A leucine in a loop near the N-terminus marks this site on the target, the dinitrogenase iron-molybdenum cofactor biosynthesis protein from Aminobacterium. The site also takes in an acidic loop, neighbouring strands and a lysine-bearing helix. The binder is a nanobody.

Target sequence: MRIAAAVNEPSLTSSIAERFARAPYFVILDEEGTLLETIQNPLLEQGHGAGGAAARLLSKYNIDIVIVPHVGPNAENALKLAGIKYIKAEGLTLKEALIRVKELS

Starting nanobody: QVQLQESGGGLVQAGGSLRLSCAASGSISSKYDMTWYRQAPGKQREWVATMLFGGQPVYASSVEGRFTLSRDNAKNTVYLQMNSLKPEDTAVYYCNLQQRITEYWGQGTQVTVSS

Computed backbone of the complex, before any changes:
């Protein structure tokens, strides 16, 4: 299982970013918390359509689940089209969010 | 427990090179990632580069093409070759190791690039 997360930095103690599309980084991890990919968000400076663009970016990485703070309708629709499930984790660290993902599996 | 020891920092003129090392010791899993971060005075910590478990290095855009990661698996050590250094690269460089949803940090090594 490949788990993506929108984070403020690519570390386990980093907070989940406040906004999915404006996260400074995306990381991809396995169920054991091993980093598989670290992505510096190339879309950070773009204003419009960012949620859909972020979902399309992540679709290139074979993601099963993305950890986000929350998600708007455009991002939700784009994730659905990409076949990517999401879990809301506003206010959590990456480590806490990963534990929650493992508990739901 | 895992301990990380950074080395190789120092003072260098702009355009110069330095090679940092981070040696990991202790109870090291067969699956781990090693990451370099840096922090300049008064700034937030910045991701620099990660040696992923699979052996693939990934870089922040600000250093790509100038910095190169390599790893010696027998020594559990990563090396950061820093070329074409700029004054903006001046920072304390920290090594990080992640395994089994746990992370460990080194004490850092100072890199100073004079203009």
């Amino acid at each position: 299982m490949r788990i993506a997360a929108a984070v403020n930095e690519p570390s386990l103690t980093s907070s989940i970013a406040e906004r999915f599309a404006r996260a400074p980084y995306f990381v991809i991890l396995d169920e054991e918390g091993t980093l598989l990919e670290t992505i510096q968000n190339p879309l950070l400076e773009q204003g419009h359509g960012a949620g859909g663009a972020a979902a399309r970016l992540l679709s290139k990485y074979n993601i099963d689940i993305v950890i986000v703070p929350h998600v708007g309708p455009n991002a939700e629709n784009a994730l659905k089209l990409a076949g990517i499930k999401y879990i809301k984790a506003e206010g959590l660290t990456l480590k806490e969010a990963l534990i929650r993902v493992k508990e739901l599996s | 427990q895992v301990q990380l020891q950074e080395s190789g920092g120092g003072l260098v003129q702009a355009g110069g090179s330095l090679r940092l090392s981070c040696a990991a010791s202790g109870s090291i899993s067969s699956k781990y990632d090693m990451t370099w971060y840096r922090q300049a005075p008064g700034k937030q910590r910045e991701w620099v580069a990660t040696m992923l478990f699979g052996g693939q290095p990934v870089y922040a855009s600000s250093v790509e093409g100038r910095f190169t990661l390599s790893r010696d698996n027998a020594k559990n050590t990563v090396y950061l070759q820093m070329n074409s250094l700029k004054p903006e690269d001046t920072a304390v460089y920290y090594c990080n190791l992640q395994q089994r949803i746990t992370e460990y940090w080194g004490q850092g090594t100072q890199v100073t690039v004079s203009s």

All structures and binding effects here, however plausible, are computed predictions rather than measurements. Numbering runs sequentially along each chain, with no antibody scheme applied.

At the start, binder Q98 and E103 in CDR3 hydrogen-bond to the backbone of that leucine, target L12, while binder I101 lies against target E32 and K95. In CDR1, K31 forms salt bridges with target D30 and E32. CDR2 covers target T34 through E37, and framework residues reach target E9 and P10.

## Candidate 1: E103->H

The CDR3 mutation E103->H is predicted to weaken binding greatly. The glutamate hydrogen-bonds to target T13 and the L12 backbone, whereas the histidine variant has no reliable docked position. Histidine may be a poor substitute for those acceptor oxygens. The starting sequence remains the working design.

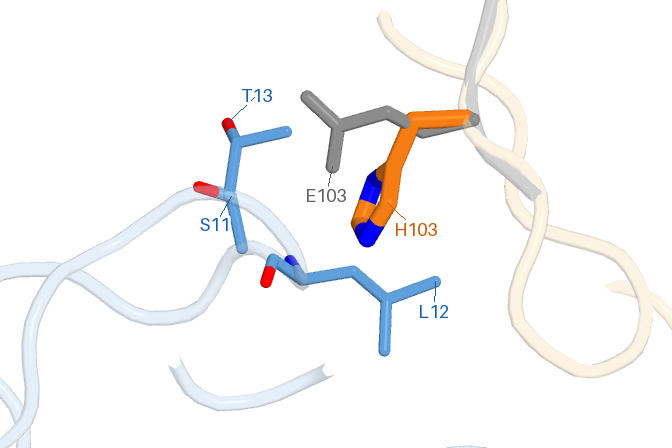
E103->H overlaid on the earlier design's pose, with the old side chain gray, the new one orange, and target S11, L12 and T13 blue. Each close-up shows one of several predicted models, with close polar atoms joined by dashes; some don't hold up in repeat predictions, and the text doesn't count them.

## Candidate 2: T102->E

With T102->E in CDR3, predicted affinity is far lower. The threonine only grazes target L12, yet the variant cannot be placed with confidence. Direct contacts do not explain this; the added charge or an altered loop shape may be responsible. T102 stays.

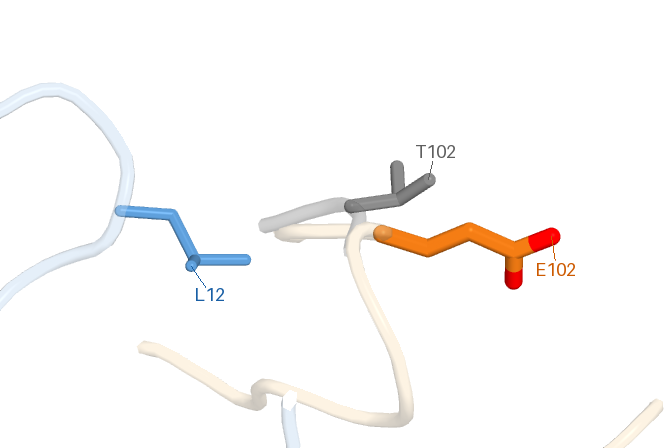
T102->E beside target L12.

## Candidate 3: Q98->E, I101->L, T102->I

Combining Q98->E, I101->L and T102->I in CDR3 gives a candidate that is far inferior by the score. The original residues meet target L12, E32 and K95, but no dependable complex emerges for their replacements. No single mutation can be blamed, and the set is dropped.

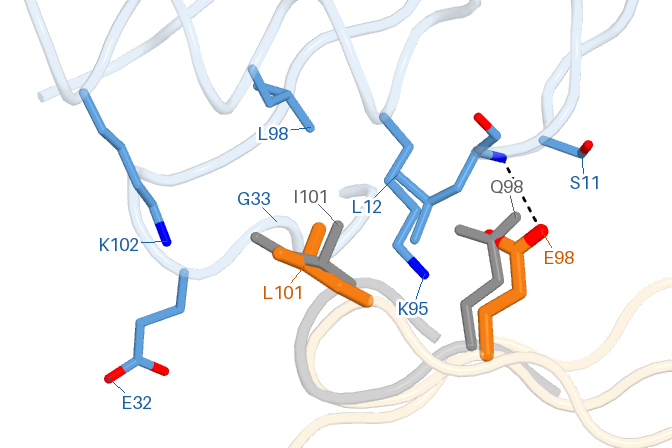
I101->L and Q98->E with target S11, L12, E32 and K95.

## Candidate 4: D33->N

D33->N in CDR1 is predicted to strengthen binding and enters the working design. The aspartate rests on target L35 and hydrogen-bonds to its backbone; the asparagine only brushes target T34 and L35. Binder Q98 gains a hydrogen bond to the target G33 backbone, while binder I101 loses target E32 and binder E103 loses target T13. These contacts hardly explain a gain, which may come from removing a negative charge near the target's acidic loop.

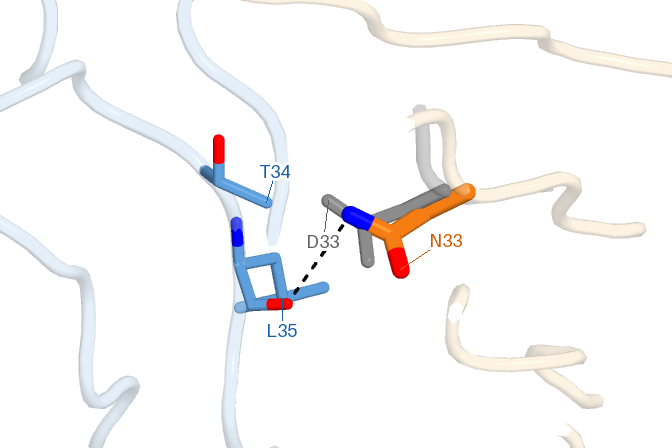
D33->N beside target T34 and L35.

## Candidate 5: E103->D

Shortening the CDR3 acid with E103->D leaves predicted affinity about the same. The aspartate exchanges contacts with target S11 and L12 for a salt bridge to target K95. Binder Y37 gains hydrogen bonds to target S11 and T13, but binder R45 loses its salt bridge to target E9. The changes appear to cancel, and E103 stays.

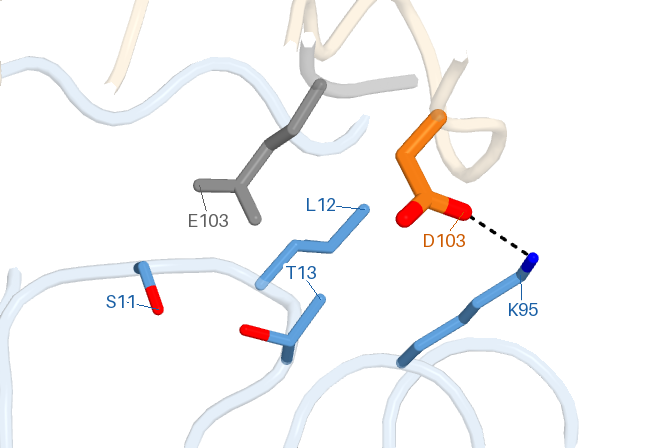
E103->D with target S11, L12, T13 and K95.

## Candidate 6: Q98->E

On its own, Q98->E is inferior by the score and is set aside. The glutamine touches target L12 and hydrogen-bonds to the G33 backbone; the glutamate bonds instead to target S11 and the L12 backbone. The new contacts look reasonable and do not account for the decline. One possibility is repulsion from binder E103, which engages the same target loop.

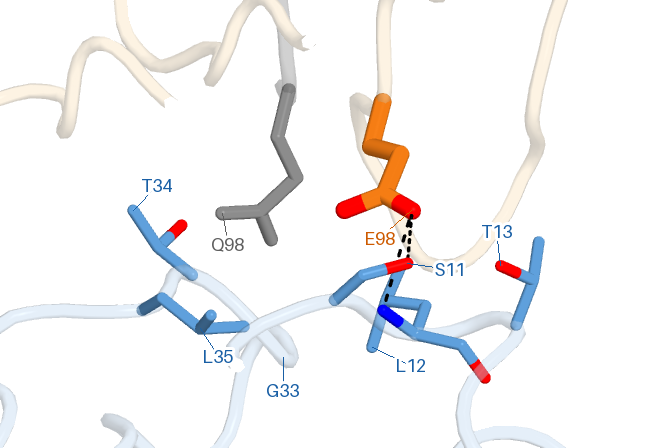
Q98->E with target S11, L12, T13 and G33.

## Candidate 7: L52->I

Predicted affinity is lower with L52->I in CDR2. Leucine lies against target L35 and L36, while isoleucine shifts to L36 and E37. Branching closer to the backbone probably makes it harder to reach target L35, a natural hydrophobic partner. The working design keeps L52.

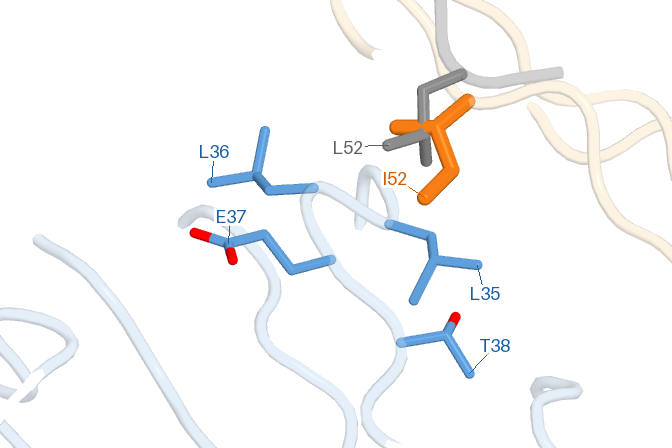
L52->I along target L35, L36, E37 and T38.

## Candidate 8: F53->V

F53->V in CDR2 is level with the working design by the score and is not adopted. Both side chains rest on target T34, although binder K31 loses its own contact with that threonine. The aromatic ring seems dispensable here.

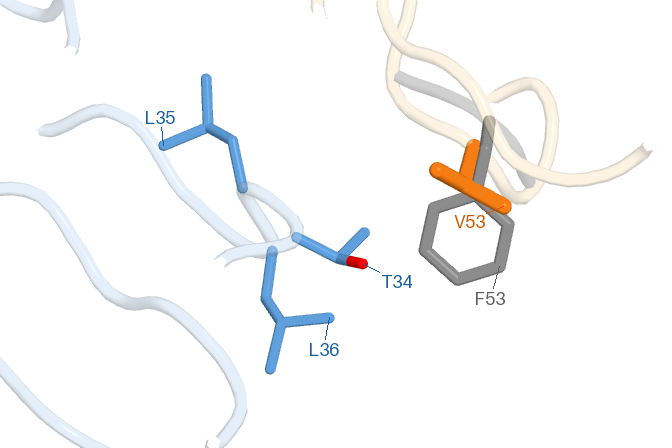
F53->V near target T34, L35 and L36.

## Candidate 9: V58->H, Q98->M, I101->D

Together, V58->H in CDR2 and Q98->M and I101->D in CDR3 are predicted to weaken binding, so none is kept. H58 turns a faint contact with target T38 into a hydrogen bond to its backbone. M98 lies against target S11 and L12 without the glutamine's bond to G33. D101 makes a backbone hydrogen bond to target K95 in place of the isoleucine's packing. Either CDR3 loss could matter, but the effects cannot be separated.

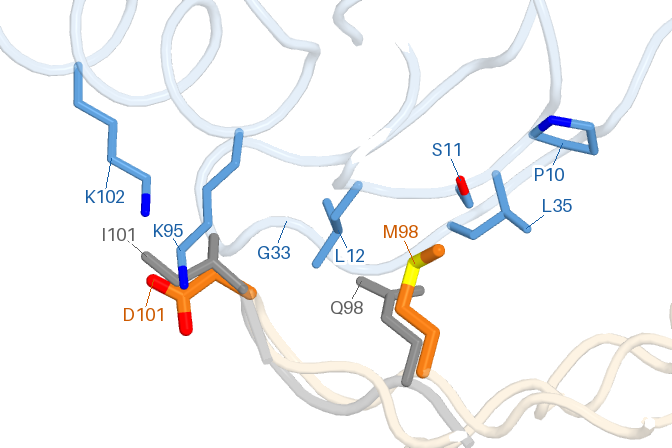
Q98->M and I101->D with target S11, L12, G33 and K95.

## Candidate 10: Q98->E, I101->L, E103->M

With Q98->E, I101->L and E103->M, predicted affinity is far higher, and all three join the working design. E98 hydrogen-bonds to target S11 and the L12 backbone. Where I101 leaned only on target K95, L101 fits against target E32, L98 and K102, and its backbone bonds to E32 and K95. M103 gives up the bond to target L12 and lies across L12 and T13. Binder Y37 gains hydrogen bonds to target E9 and S11, while the salt bridge from binder R45 disappears.

Q98->E is unfavorable alone, so context matters. Removing the neighbouring acid at binder position 103 may let E98 bond without repulsion, though the leucine's broader packing could contribute too.

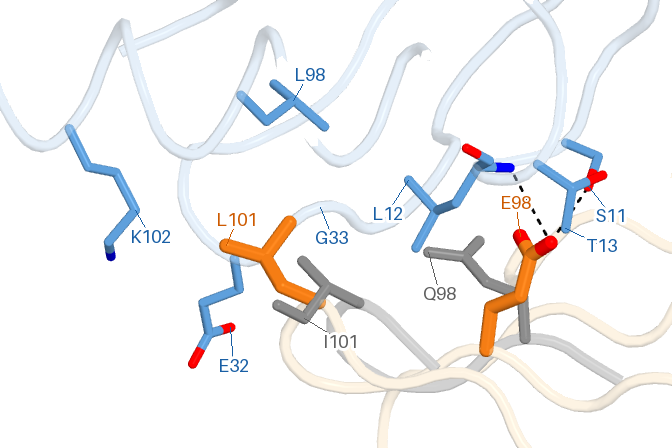
I101->L and Q98->E with target S11, L12, E32, L98 and K102.

## Candidate 11: T35->V

The CDR1 mutation T35->V is superior by the score and is carried forward. Threonine scarcely reaches target P10 and S11, whereas valine settles against S11, and binder L52 picks up target T38. Exchanging a hydroxyl for a methyl preserves the shape, which suggests that this spot prefers a nonpolar surface.

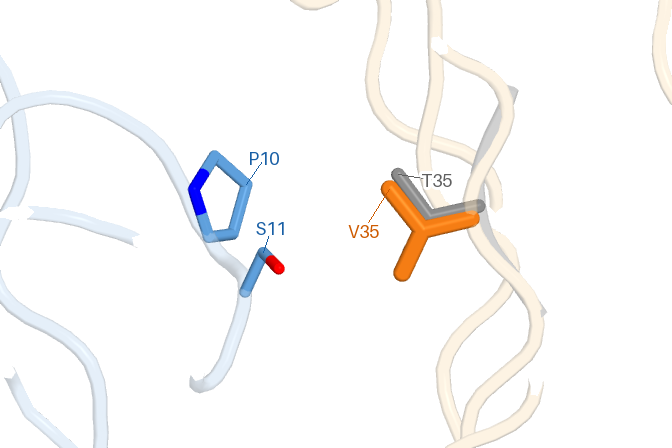
T35->V beside target P10 and S11.

## Candidate 12: N33->S, F53->Y, R100->K

Changing all three CDRs with N33->S, F53->Y and R100->K leaves predicted affinity essentially unchanged, and the working design stands. By now N33 hydrogen-bonds to the backbone of target G33 and L35, while serine only skims L35. Y53 adds packing against target L36 but lacks the backbone pairing with L35, and K100 loses the arginine's backbone pairing with target E32. Binder Q56 gains a bond to the target T38 backbone, so compensation is possible.

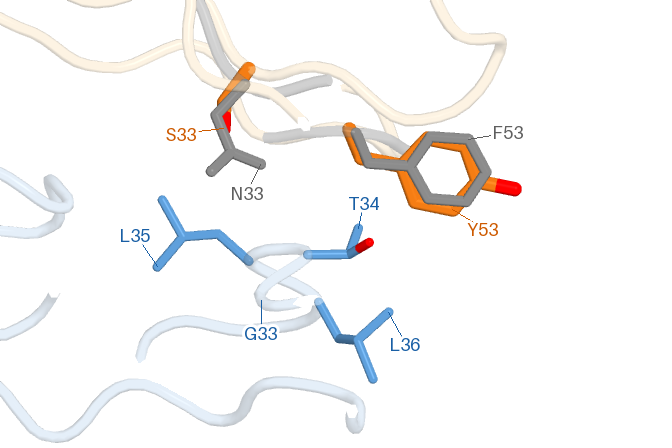
F53->Y and N33->S along target G33, T34, L35 and L36.

## Candidate 13: V35->G

V35->G is predicted to weaken binding sharply, so the valine stays. Glycine cannot maintain the contact with target S11, and binder Y37 loses both its packing there and its hydrogen bond to target E9. A cavity or a looser backbone is a likely cause. Together with the threonine result, this points to a need for nonpolar bulk.

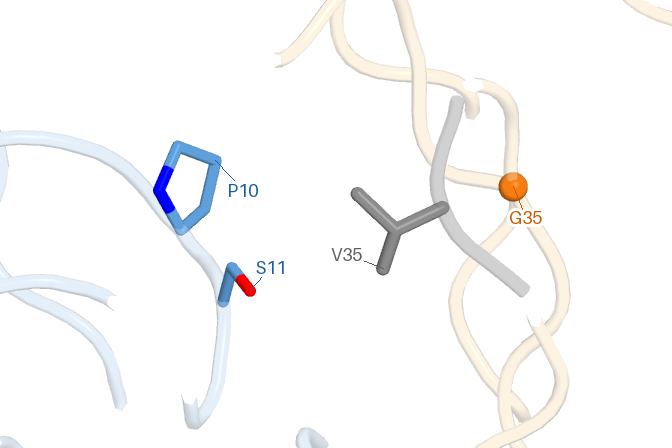
V35->G beside target P10 and S11.

## Candidate 14: R100->M

By the score, R100->M in CDR3 is comparable to the working design, which retains R100. Both residues form the same backbone-to-backbone hydrogen bond with target E32. The arginine's charge apparently adds little, despite the acidic loop nearby.

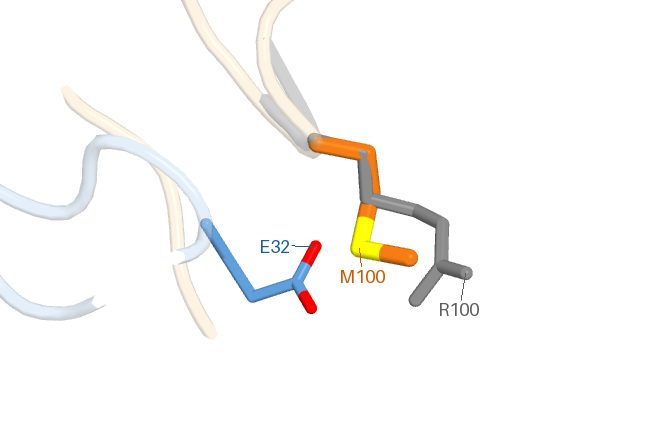
R100->M beside target E32.

## Candidate 15: R100->G

Predicted affinity is lower for R100->G, which is discarded. The backbone bond with target E32 gives way to glancing contacts, and binder N33 loses its bonds to target G33 and L35. Candidate 12 tolerates similar losses, so they may not be the whole explanation. Glycine plausibly makes CDR3 more flexible than arginine, methionine or lysine does.

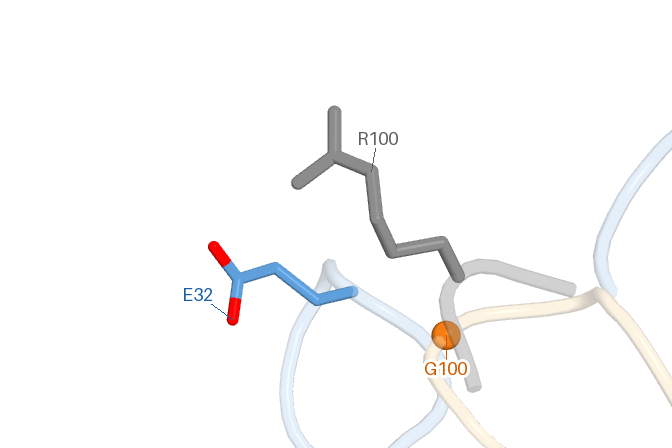
R100->G beside target E32.

## Candidate 16: K31->R, V58->F, M103->K

The candidate carrying K31->R, V58->F and M103->K, one in each CDR, is inferior by the score and goes no further. R31 keeps the salt bridge to target D30 but leaves T34. F58 touches only target T38, where valine also meets P10 and Y25. K103 hydrogen-bonds to target S11 and T13 but gives up the methionine's contacts with L12 and K95. Lost packing may outweigh the new bonds, though no mutation is isolated.

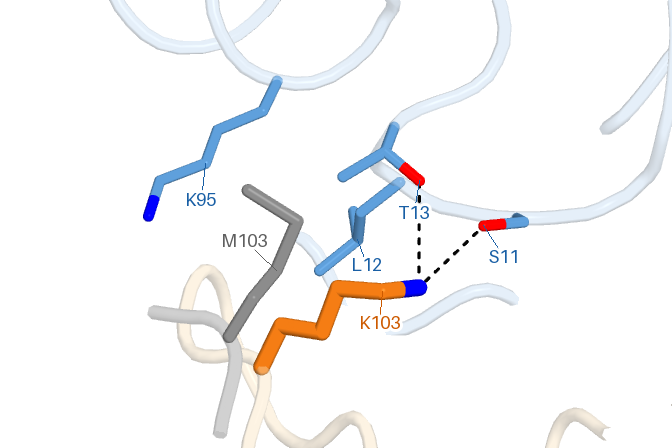
M103->K with target S11, L12, T13 and K95.

## Candidate 17: E98->M

After E98->M in CDR3, predicted affinity is much lower, and E98 is retained. Methionine lies against target L12 and G33 but cannot reproduce the glutamate's hydrogen bonds to S11 and the L12 backbone. Binder Y37 also shifts its bonds from target E9 and S11 to the backbone of L12 and T13. The glutamate appears to organize a polar network along this loop.

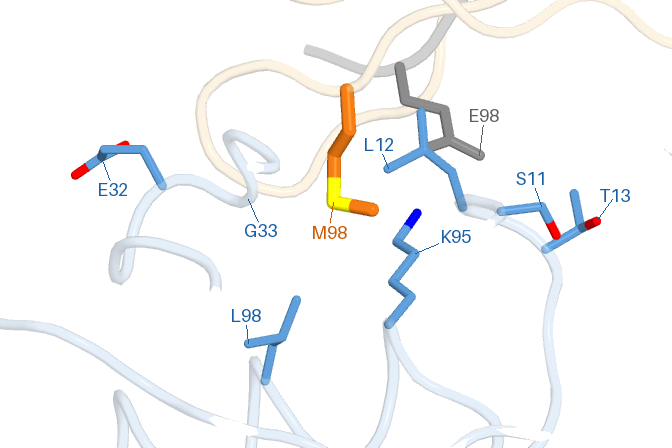
E98->M with target S11, L12, T13 and G33.

## The resulting design

The best design is candidate 11, which carries D33->N, T35->V, Q98->E, I101->L and E103->M. Its predicted affinity is far higher than that of the start, and its interface is modelled with confidence.

Final sequence: QVQLQESGGGLVQAGGSLRLSCAASGSISSKYNMVWYRQAPGKQREWVATMLFGGQPVYASSVEGRFTLSRDNAKNTVYLQMNSLKPEDTAVYYCNLEQRLTMYWGQGTQVTVSS

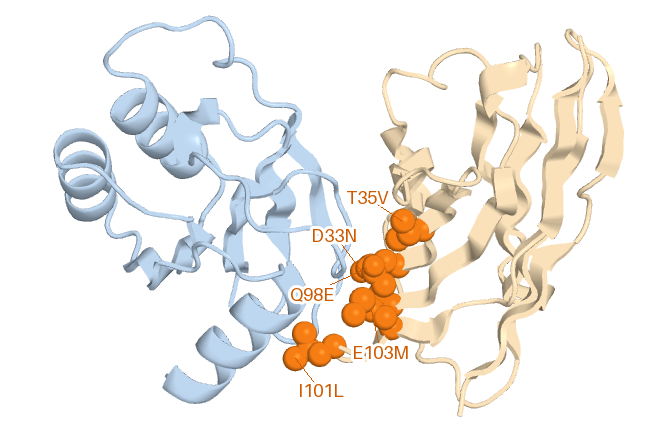
The final complex, with the target pale blue, the binder pale orange and the side chains that differ from the start as orange spheres.

## What this target wants

Along the target loop from E9 to T13, the predictions favor hydrogen bonds flanked by nonpolar packing. Binder E98 and Y37 supply bonds, with a compact valine at 35 and methionine at 103 alongside. The glutamate is favored in combination with binder M103 and L101, the latter spanning the target's acidic loop and helix.

From target D30 to T38, the predictions favor a small, uncharged polar residue at binder position 33 and leucine over isoleucine at 52, while binder K31 pairs with target D30. Binder positions 53 and 100 bond through their backbones and tolerate some side-chain variety.

The binder changes to avoid, on these predictions, are glycine at 35 or 100, methionine at 98, glutamate at both 98 and 103, and histidine at 103. Binder T102 is best left alone, since both candidates that alter it lose a reliable pose, although only T102->E is tested by itself.